# Nanobody recognition of an ABM domain-containing protein

The target was an ABM domain-containing protein from Dothideomycetes.

Target sequence: MTSQIPIMFTLPPSNRHELILLDVEKPSLKALNKQLTATIASSPNCEEFMAKHKAADTPKEQILELKVHWSSAGRDRKVWPEYTIVTEANFPAILEVLSKGDAKDVLEVKVGKEE

Starting nanobody, numbered sequentially like the target: QVQLVESGGGLVQPGGSLRLSCAASGFTFSDYLMSWVRQAPGEGFEWVSSIDAGGYISDGDSAKGRFTTSRDDAKNTLYLQMSNLQPEDTGVYYCATRRVVSDLSFRKSWGQGTQVTVSS

Predicted structure:
């Protein structure tokens, strides 16, 4: 279809994963955060993580940090870090690296309280 | 105001069955994923089962093979049919949902819970 690539994301410490399609044509970290927020709110694959805290005392929550964990497949670990924190500045480059891989890199999503 | 009210809990002997209900109001029930979560005495919360807006069911480890989750969108009601109950299933069972409240944030809503006690 258009320029989309698949990626698996996780919500530690849950052992469960979800898949999404990333838009590589127009990199936008805000758009990714919106997509993840909607997915976390609606996906049964995020239930184990979401059930850990009783909702009655929980304020609004949001994504606080994104990390890409780089698969060691086909990569020299002396050169490639274990993970990279996603920022607005590096997101287009991260997407380029993800688009050339074989879908073995994993996005870690940190969720927490909105101030 | 979102309200979730669980019912159907009670005392049952090991091997018995119960059907829990959750009456929902204050939102368009059919648009949302609904979940059952339980808390055993002195323990943390454990995900039991979920059913999404399209009717797709996902079960946590404790529910597989024994519990059946369903929803009736016309009645705004979530159900949990529990069978072959064991003392380990004792706890408070909560109905829960979550809603996107802005492009970048969400909230969780929980009911007050219904007590299930499995004891001889």
């Amino acid at each position: 279809m258009t320029s989309q690539i698949p990626i698996m994301f996780t919500l530690p410490p849950s052992n469960r994963h979800e898949l999404i399609l990333l838009d590589v044509e127009k990199p936008s970290l805000k758009a990714l955060n919106k997509q993840l927020t909607a997915t976390i709110a609606s996906s049964p694959n995020c239930e184990e993580f979401m059930a850990k805290h009783k909702a009655a005392d929980t304020p609004k929550e949001q994504i606080l940090e994104l990390k890409v964990h780089w698969s060691s497949a086909g990569r020299d670990r002396k050169v490639w870090p274990e993970y990279t924190i996603v920022t607005e500045a590096n997101f287009p480059a991260i997407l380029e690296v993800l688009s050339k891989g074989d879908a073995k890199d994993v996005l870690e999503v940190k969720v927490g309280k909105e101030e | 105001q979102v309200q979730l009210v669980e019912s159907g809990g009670g005392l049952v002997q090991p091997g018995g069955s119960l059907r829990l209900s959750c009456a929902a109001s204050g939102f368009t029930f059919s648009d949302y994923l609904m979940s059952w979560v339980r808390q055993a005495p002195g323990e943390g919360f454990e995900w039991v089962s979920s059913i999404d807006a399209g009717g797709y069911i996902s079960d946590g480890d404790s529910a597989k093979g024994r519990f059946t989750t369903s929803r009736d969108d016309a009645k705004n009601t979530l159900y949990l049919q529990m069978s072959n109950l064991q003392p380990e299933d004792t706890g408070v069972y909560y109905c829960a949902t979550r809603r996107v409240v802005s492009d970048l944030s969400f909230r969780k809503s929980w009911g007050q819970g219904t007590q299930v006690t499995v004891s001889s």

All structures and binding effects described here were computed, and none was measured in an experiment.

## CDR3 and its surroundings

The first variant carried R98G/D103E, both in the binder's CDR3. R98 had formed a salt bridge with target E47, packed against A41 and M50, and hydrogen-bonded to the backbone of I40, A41 and S43, while D103 had paired with target K34. The variant was predicted to bind worse than the starting design, which remained the baseline. No reliable pose emerged. Glycine can replace none of arginine's side-chain interactions, a plausible cause, although the two mutations were not separated.

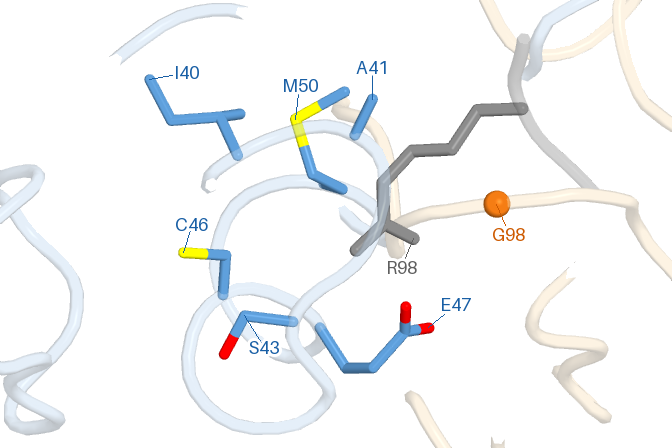
R98G, laid onto the earlier pose near target I40, A41, S43, E47 and M50, with the old side chain gray, the new one orange and target residues blue. These views use one predicted model apiece and draw its polar contacts as dashes; the discussion ignores those that don't recur across predictions.

R98Y/K108I changed the same arginine along with binder K108, which had paired with target E61 and hydrogen-bonded to the backbone of M50 and H53. Predicted binding was worse, and the variant was dropped. Its placement was uncertain, but both mutations removed a positive charge facing a glutamate, which may explain the loss.

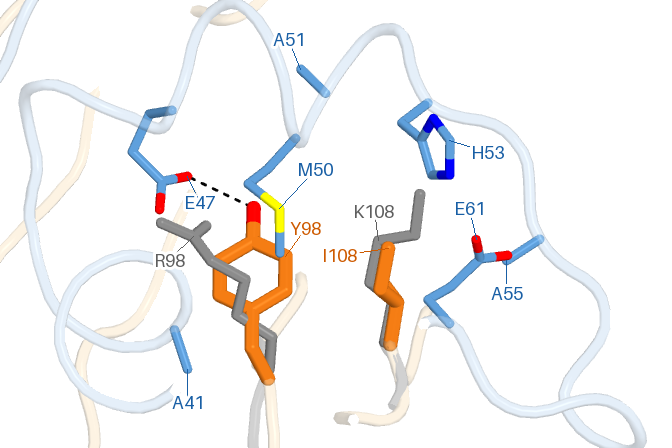
R98Y/K108I near target A41, E47, M50, H53 and E61.

In S35L/V100P, the binder's CDR1 serine had hydrogen-bonded to target E47, and its CDR3 valine had only grazed T37, A38 and A41. This pair was predicted to bind worse than the baseline and gave no dependable pose. Leucine cannot hydrogen-bond through its side chain, and proline restricts the backbone, so either could have been responsible.

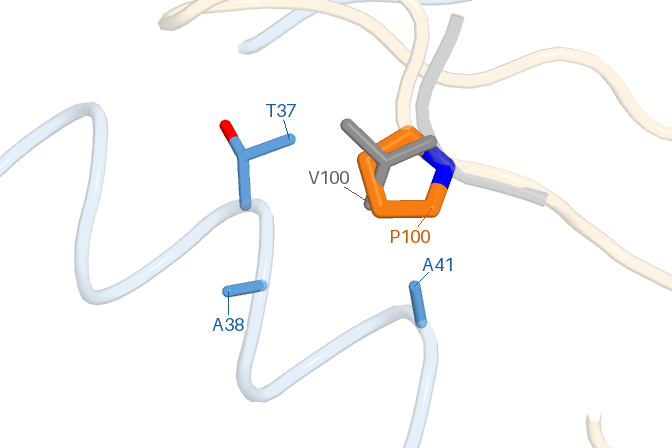
V100P beside target T37, A38 and A41.

F106R/R107N altered adjacent binder residues. F106 had packed against target I40, M50, E61 and V111 and shared a backbone hydrogen bond with E61, and R107 had rested against K60. The model predicted worse binding, leaving the baseline unchanged. Without a trustworthy pose, one could only infer that a charged arginine might suit the largely nonpolar site of F106 poorly.

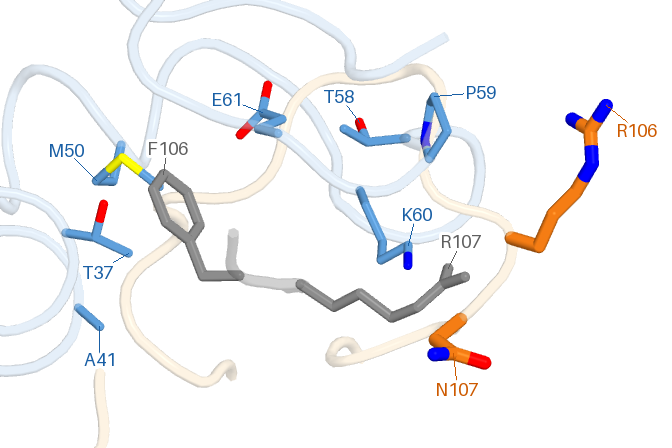
F106R/R107N, laid onto the earlier pose near target T37, M50, K60 and E61.

## The target's helical face

S58A/D103E combined a mutation in CDR2, where binder S58 had touched target P44, with one at the aspartate paired with target K34. The variant was predicted to bind better and became the baseline. A58 still packed on P44, now joined by binder D52, and E103 formed salt bridges with both K30 and K34. Some hydrogen bonds from binder S50 and R98 disappeared. Glutamate's longer reach and alanine's nonpolar fit to the proline ring could each have helped.

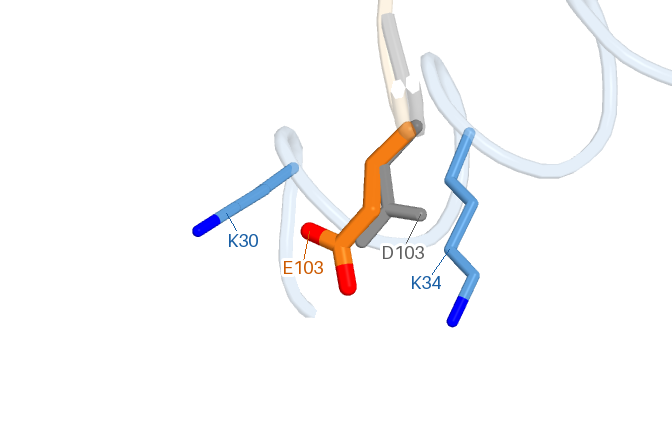
D103E with target K30 and K34.

V100Y came next, at the binder valine that had lain just within reach of target T37, A38 and A41. Binding was predicted to be far worse, and valine was kept. The variant could not be placed with confidence. A lightly touching residue need not have room to grow, and the aromatic ring may have crowded the helix or disturbed CDR3.

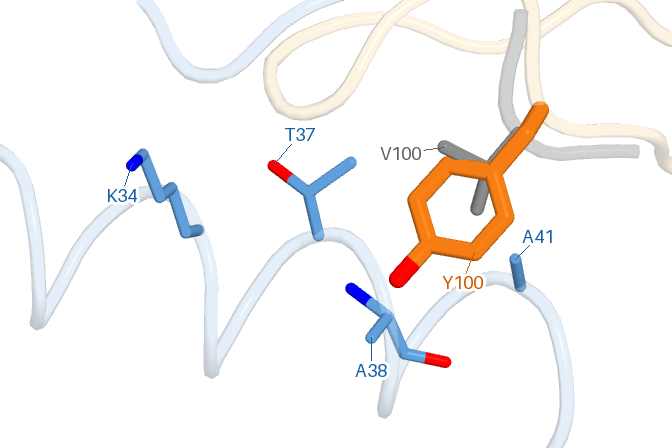
V100Y near target K34, T37, A38 and A41.

R98G/K108I revisited the binder's two basic residues. In this baseline R98 still paired with target E47 and contacted I40, A41 and M50, whereas K108 merely brushed M50 and A55. The variant was predicted to bind far worse and was discarded. No reliable pose was found, and the richer contacts of R98 made its removal the likelier cause.

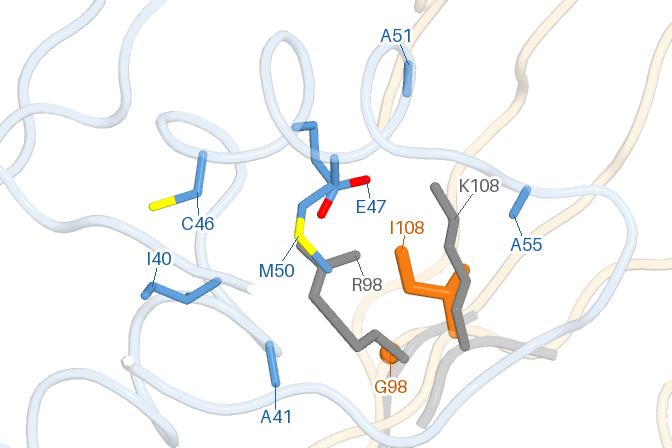
R98G/K108I near target I40, A41, E47, M50 and A55.

## The nonpolar patch and the edge near K60

F106I replaced the binder ring that had packed against target T37, I40, M50, E61 and V111. This single mutation was predicted to bind better and was carried forward. I106 kept T37, I40, M50 and the backbone hydrogen bond to E61, gained A41 and no longer reached V111. Binder V100 settled against T37, while E103 lost its bridge to K30. A compact, branched side chain apparently fitted this patch better while preserving its nonpolar character.

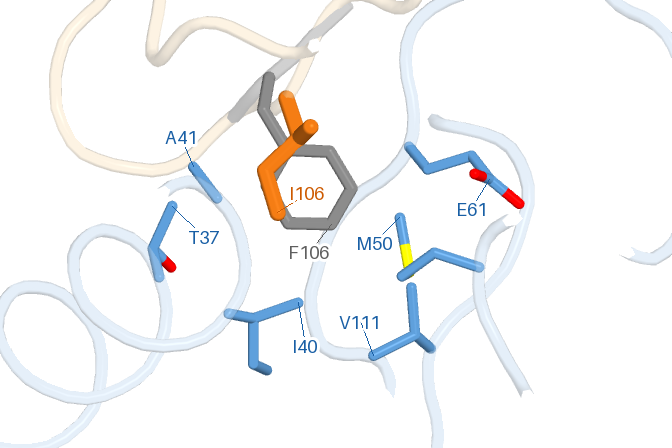
F106I among target T37, I40, A41, M50, E61 and V111.

R107S/K108S shortened two binder side chains. R107 had lain close to the like-charged target K60. K108 had bridged to E61, touched A55 and hydrogen-bonded to the backbone of M50 and P59. With better binding predicted, the variant became the baseline. Both serines only skimmed P59, and elsewhere binder Y56 gained a hydrogen bond to N45. Relief of repulsion near K60 may have outweighed the lost salt bridge, though neither mutation was tested alone.

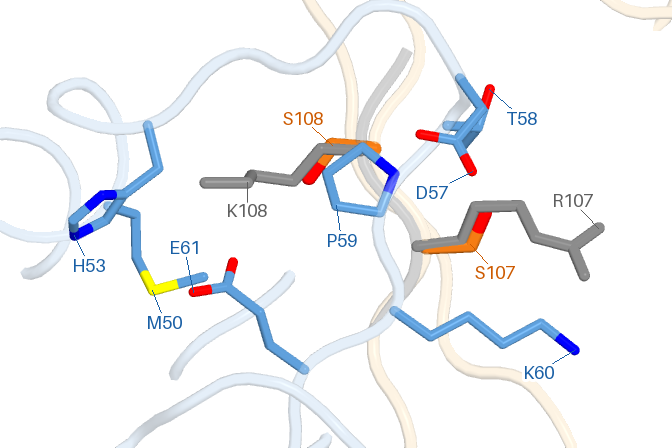
R107S/K108S near target M50, P59, K60 and E61.

## The surface from T37 to M50

L33G/R98I changed binder L33, which had covered target S42, S43, P44 and E47, and R98, which had paired with E47 and contacted A41 and M50. The prediction was for far worse binding, so the baseline stood. G33 made no lasting contact, and I98 kept its packing on A41 and M50 but lost the salt bridge. Binder W47 also drew away from R16, E48 and A51. Nonpolar packing at position 98 seemingly could not offset these combined losses.

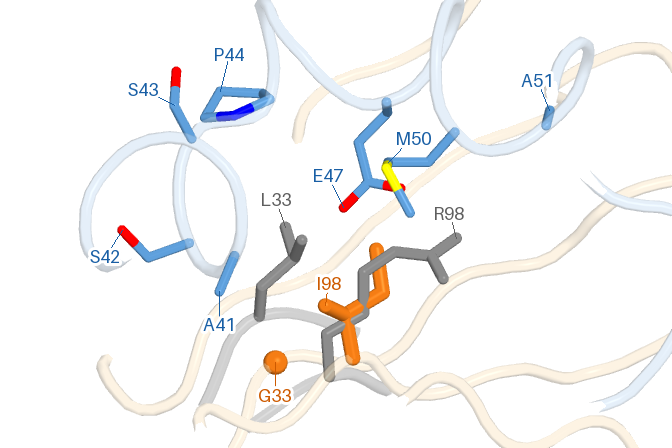
L33G/R98I near target A41, S42, S43, P44, E47 and M50.

In D52E/V100P, binder D52 had rested on target P44 and V100 on T37. This variant was predicted to bind far worse and was set aside. E52 still touched P44, P100 contacted A41 instead of T37, and binder Y56 left P44. Proline may have reshaped CDR3, but the longer acid could also have contributed.

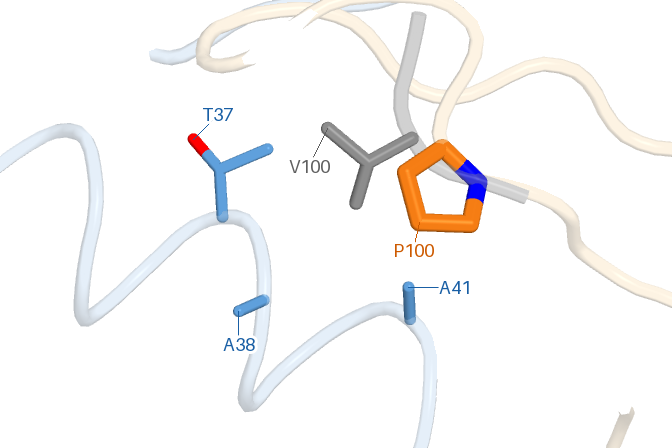
V100P alongside target T37, A38 and A41.

V100Q changed only the binder valine lying against target T37. Far worse binding was predicted, and valine stayed. Q100 touched both T37 and A38, yet binder W47 lost A51, and the hydrogen bonds from Y56 to N45 and from D59 to R16 disappeared. The local contacts did not explain the decline. Together with the tyrosine and proline variants, it suggested that valine's small, branched shape helped position the loop.

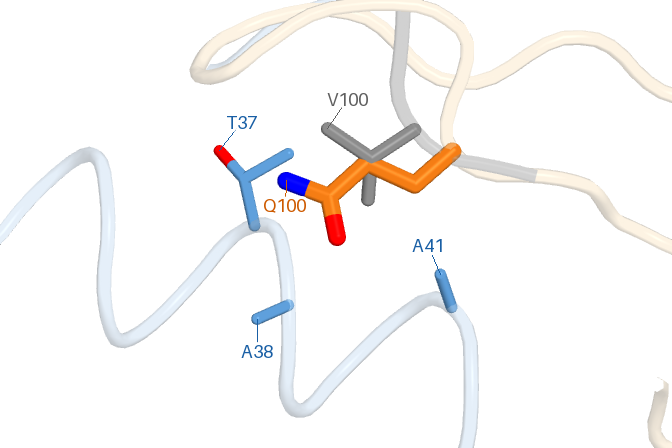
V100Q next to target T37, A38 and A41.

D52G/R98P removed the binder aspartate on target P44 and the arginine spanning A41, E47 and M50. It was predicted to bind far worse than the baseline, which was retained. G52 hardly reached P44, P98 touched only A41, and binder I106 lost M50. Loss of the E47 salt bridge probably mattered, though R98 was never mutated alone.

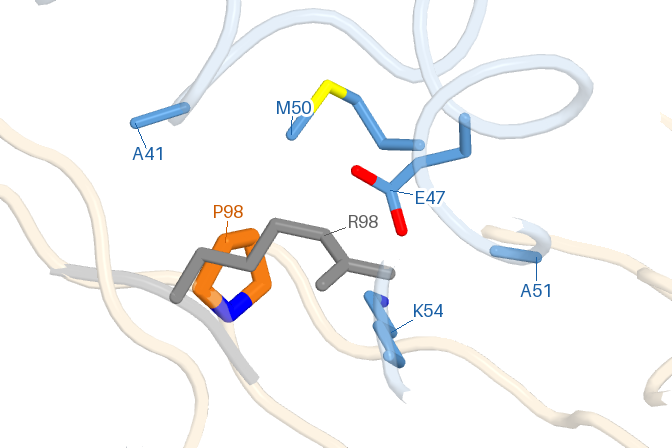
R98P near target A41, E47 and M50.

## CDR2 at P44 and E47

S50D introduced an acid where binder S50 had packed against target P44. The variant was predicted to bind far worse and was not kept. D50 touched P44 but also sat against E47, and binder D61 lost its salt bridge with R16. Repulsion between the neighboring carboxylates of D50 and E47 was the likely reason.

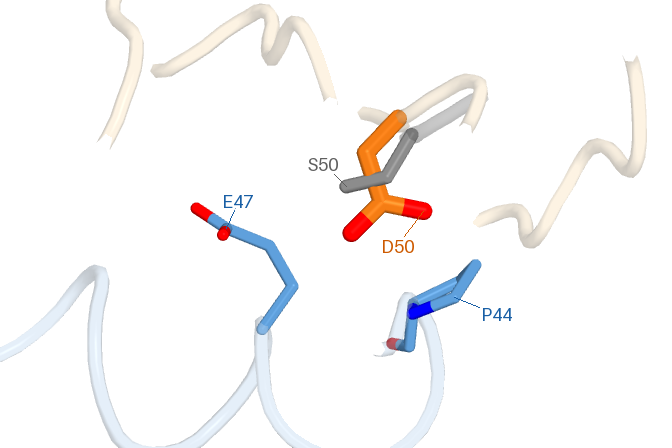
S50D beside target P44 and E47.

S50D/A58S paired that mutation with a return to serine at binder position 58, where alanine, like S50, had contacted target P44. Predicted binding was again far worse, and the baseline held. D50 remained close to E47, S58 scarcely touched P44, and binder D52 lost that contact. Because S50D alone had already caused a large predicted loss, the share due to A58S was unclear.

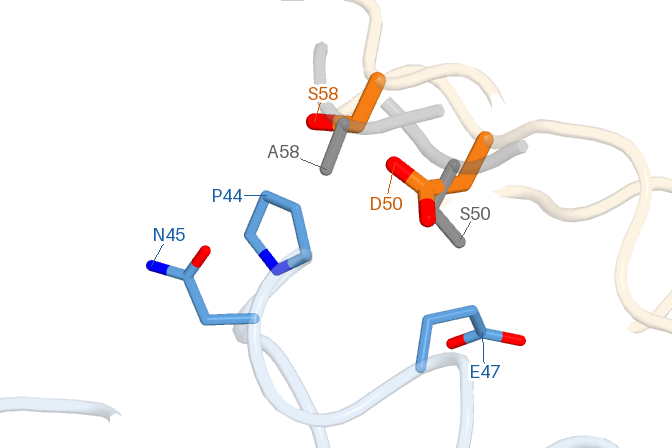
S50D/A58S near target P44, N45 and E47.

A58Y enlarged the binder alanine resting on target P44. The model predicted worse binding, so alanine was retained. Y58 still packed on P44, but binder L33 lost S42 and S43, and W47 lost A51. The bulky ring may have shifted the nanobody enough to loosen those contacts.

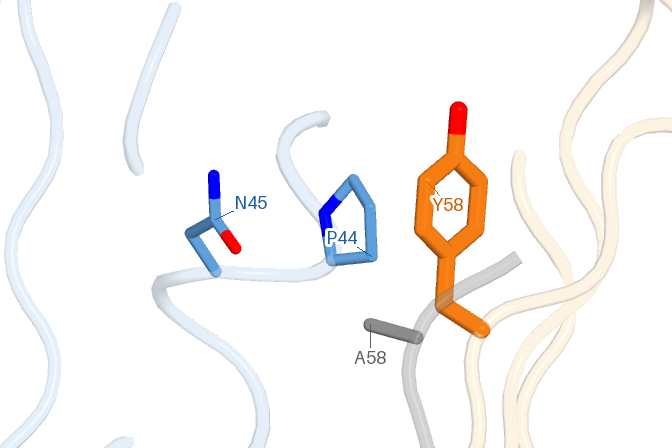
A58Y beside target P44 and N45.

## The complete interface

The best design was the baseline established by R107S/K108S, carrying S58A/D103E/F106I/R107S/K108S in all. It was predicted to bind far better than the starting nanobody, with a confidently modelled interface.

Best design: QVQLVESGGGLVQPGGSLRLSCAASGFTFSDYLMSWVRQAPGEGFEWVSSIDAGGYIADGDSAKGRFTTSRDDAKNTLYLQMSNLQPEDTGVYYCATRRVVSELSISSSWGQGTQVTVSS

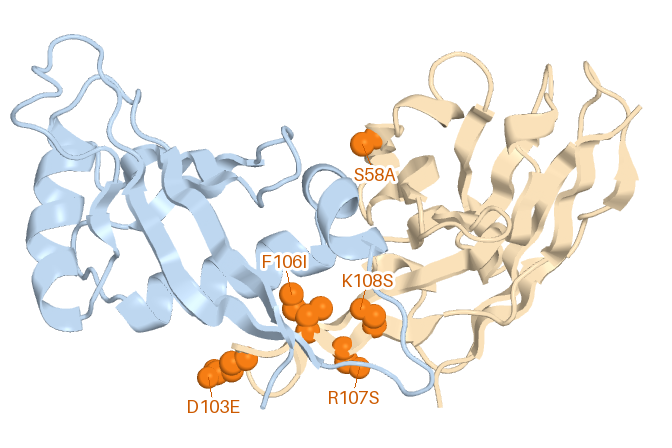
The whole final complex, with the target pale blue, the binder pale orange and side chains that differ from the start as orange spheres.

The predictions favored arginine at binder position 98, paired with target E47, and isoleucine at 106 against T37, I40, A41 and M50. They also favored valine at 100, a small neutral residue at 50 and alanine at 58 against P44. Binder E103 opposite K34 and serines at 107 and 108 belonged to the preferred design, though their benefits were seen only in combinations. Binder L33 on target S42 to P44, S35 on E47 and framework W47 on R16, E47, E48 and A51 supplied further contacts. The predictions argued against an acid beside target E47, bulk at binder positions 58 and 100 and, less directly, proline in CDR3 or positive charge near target K60.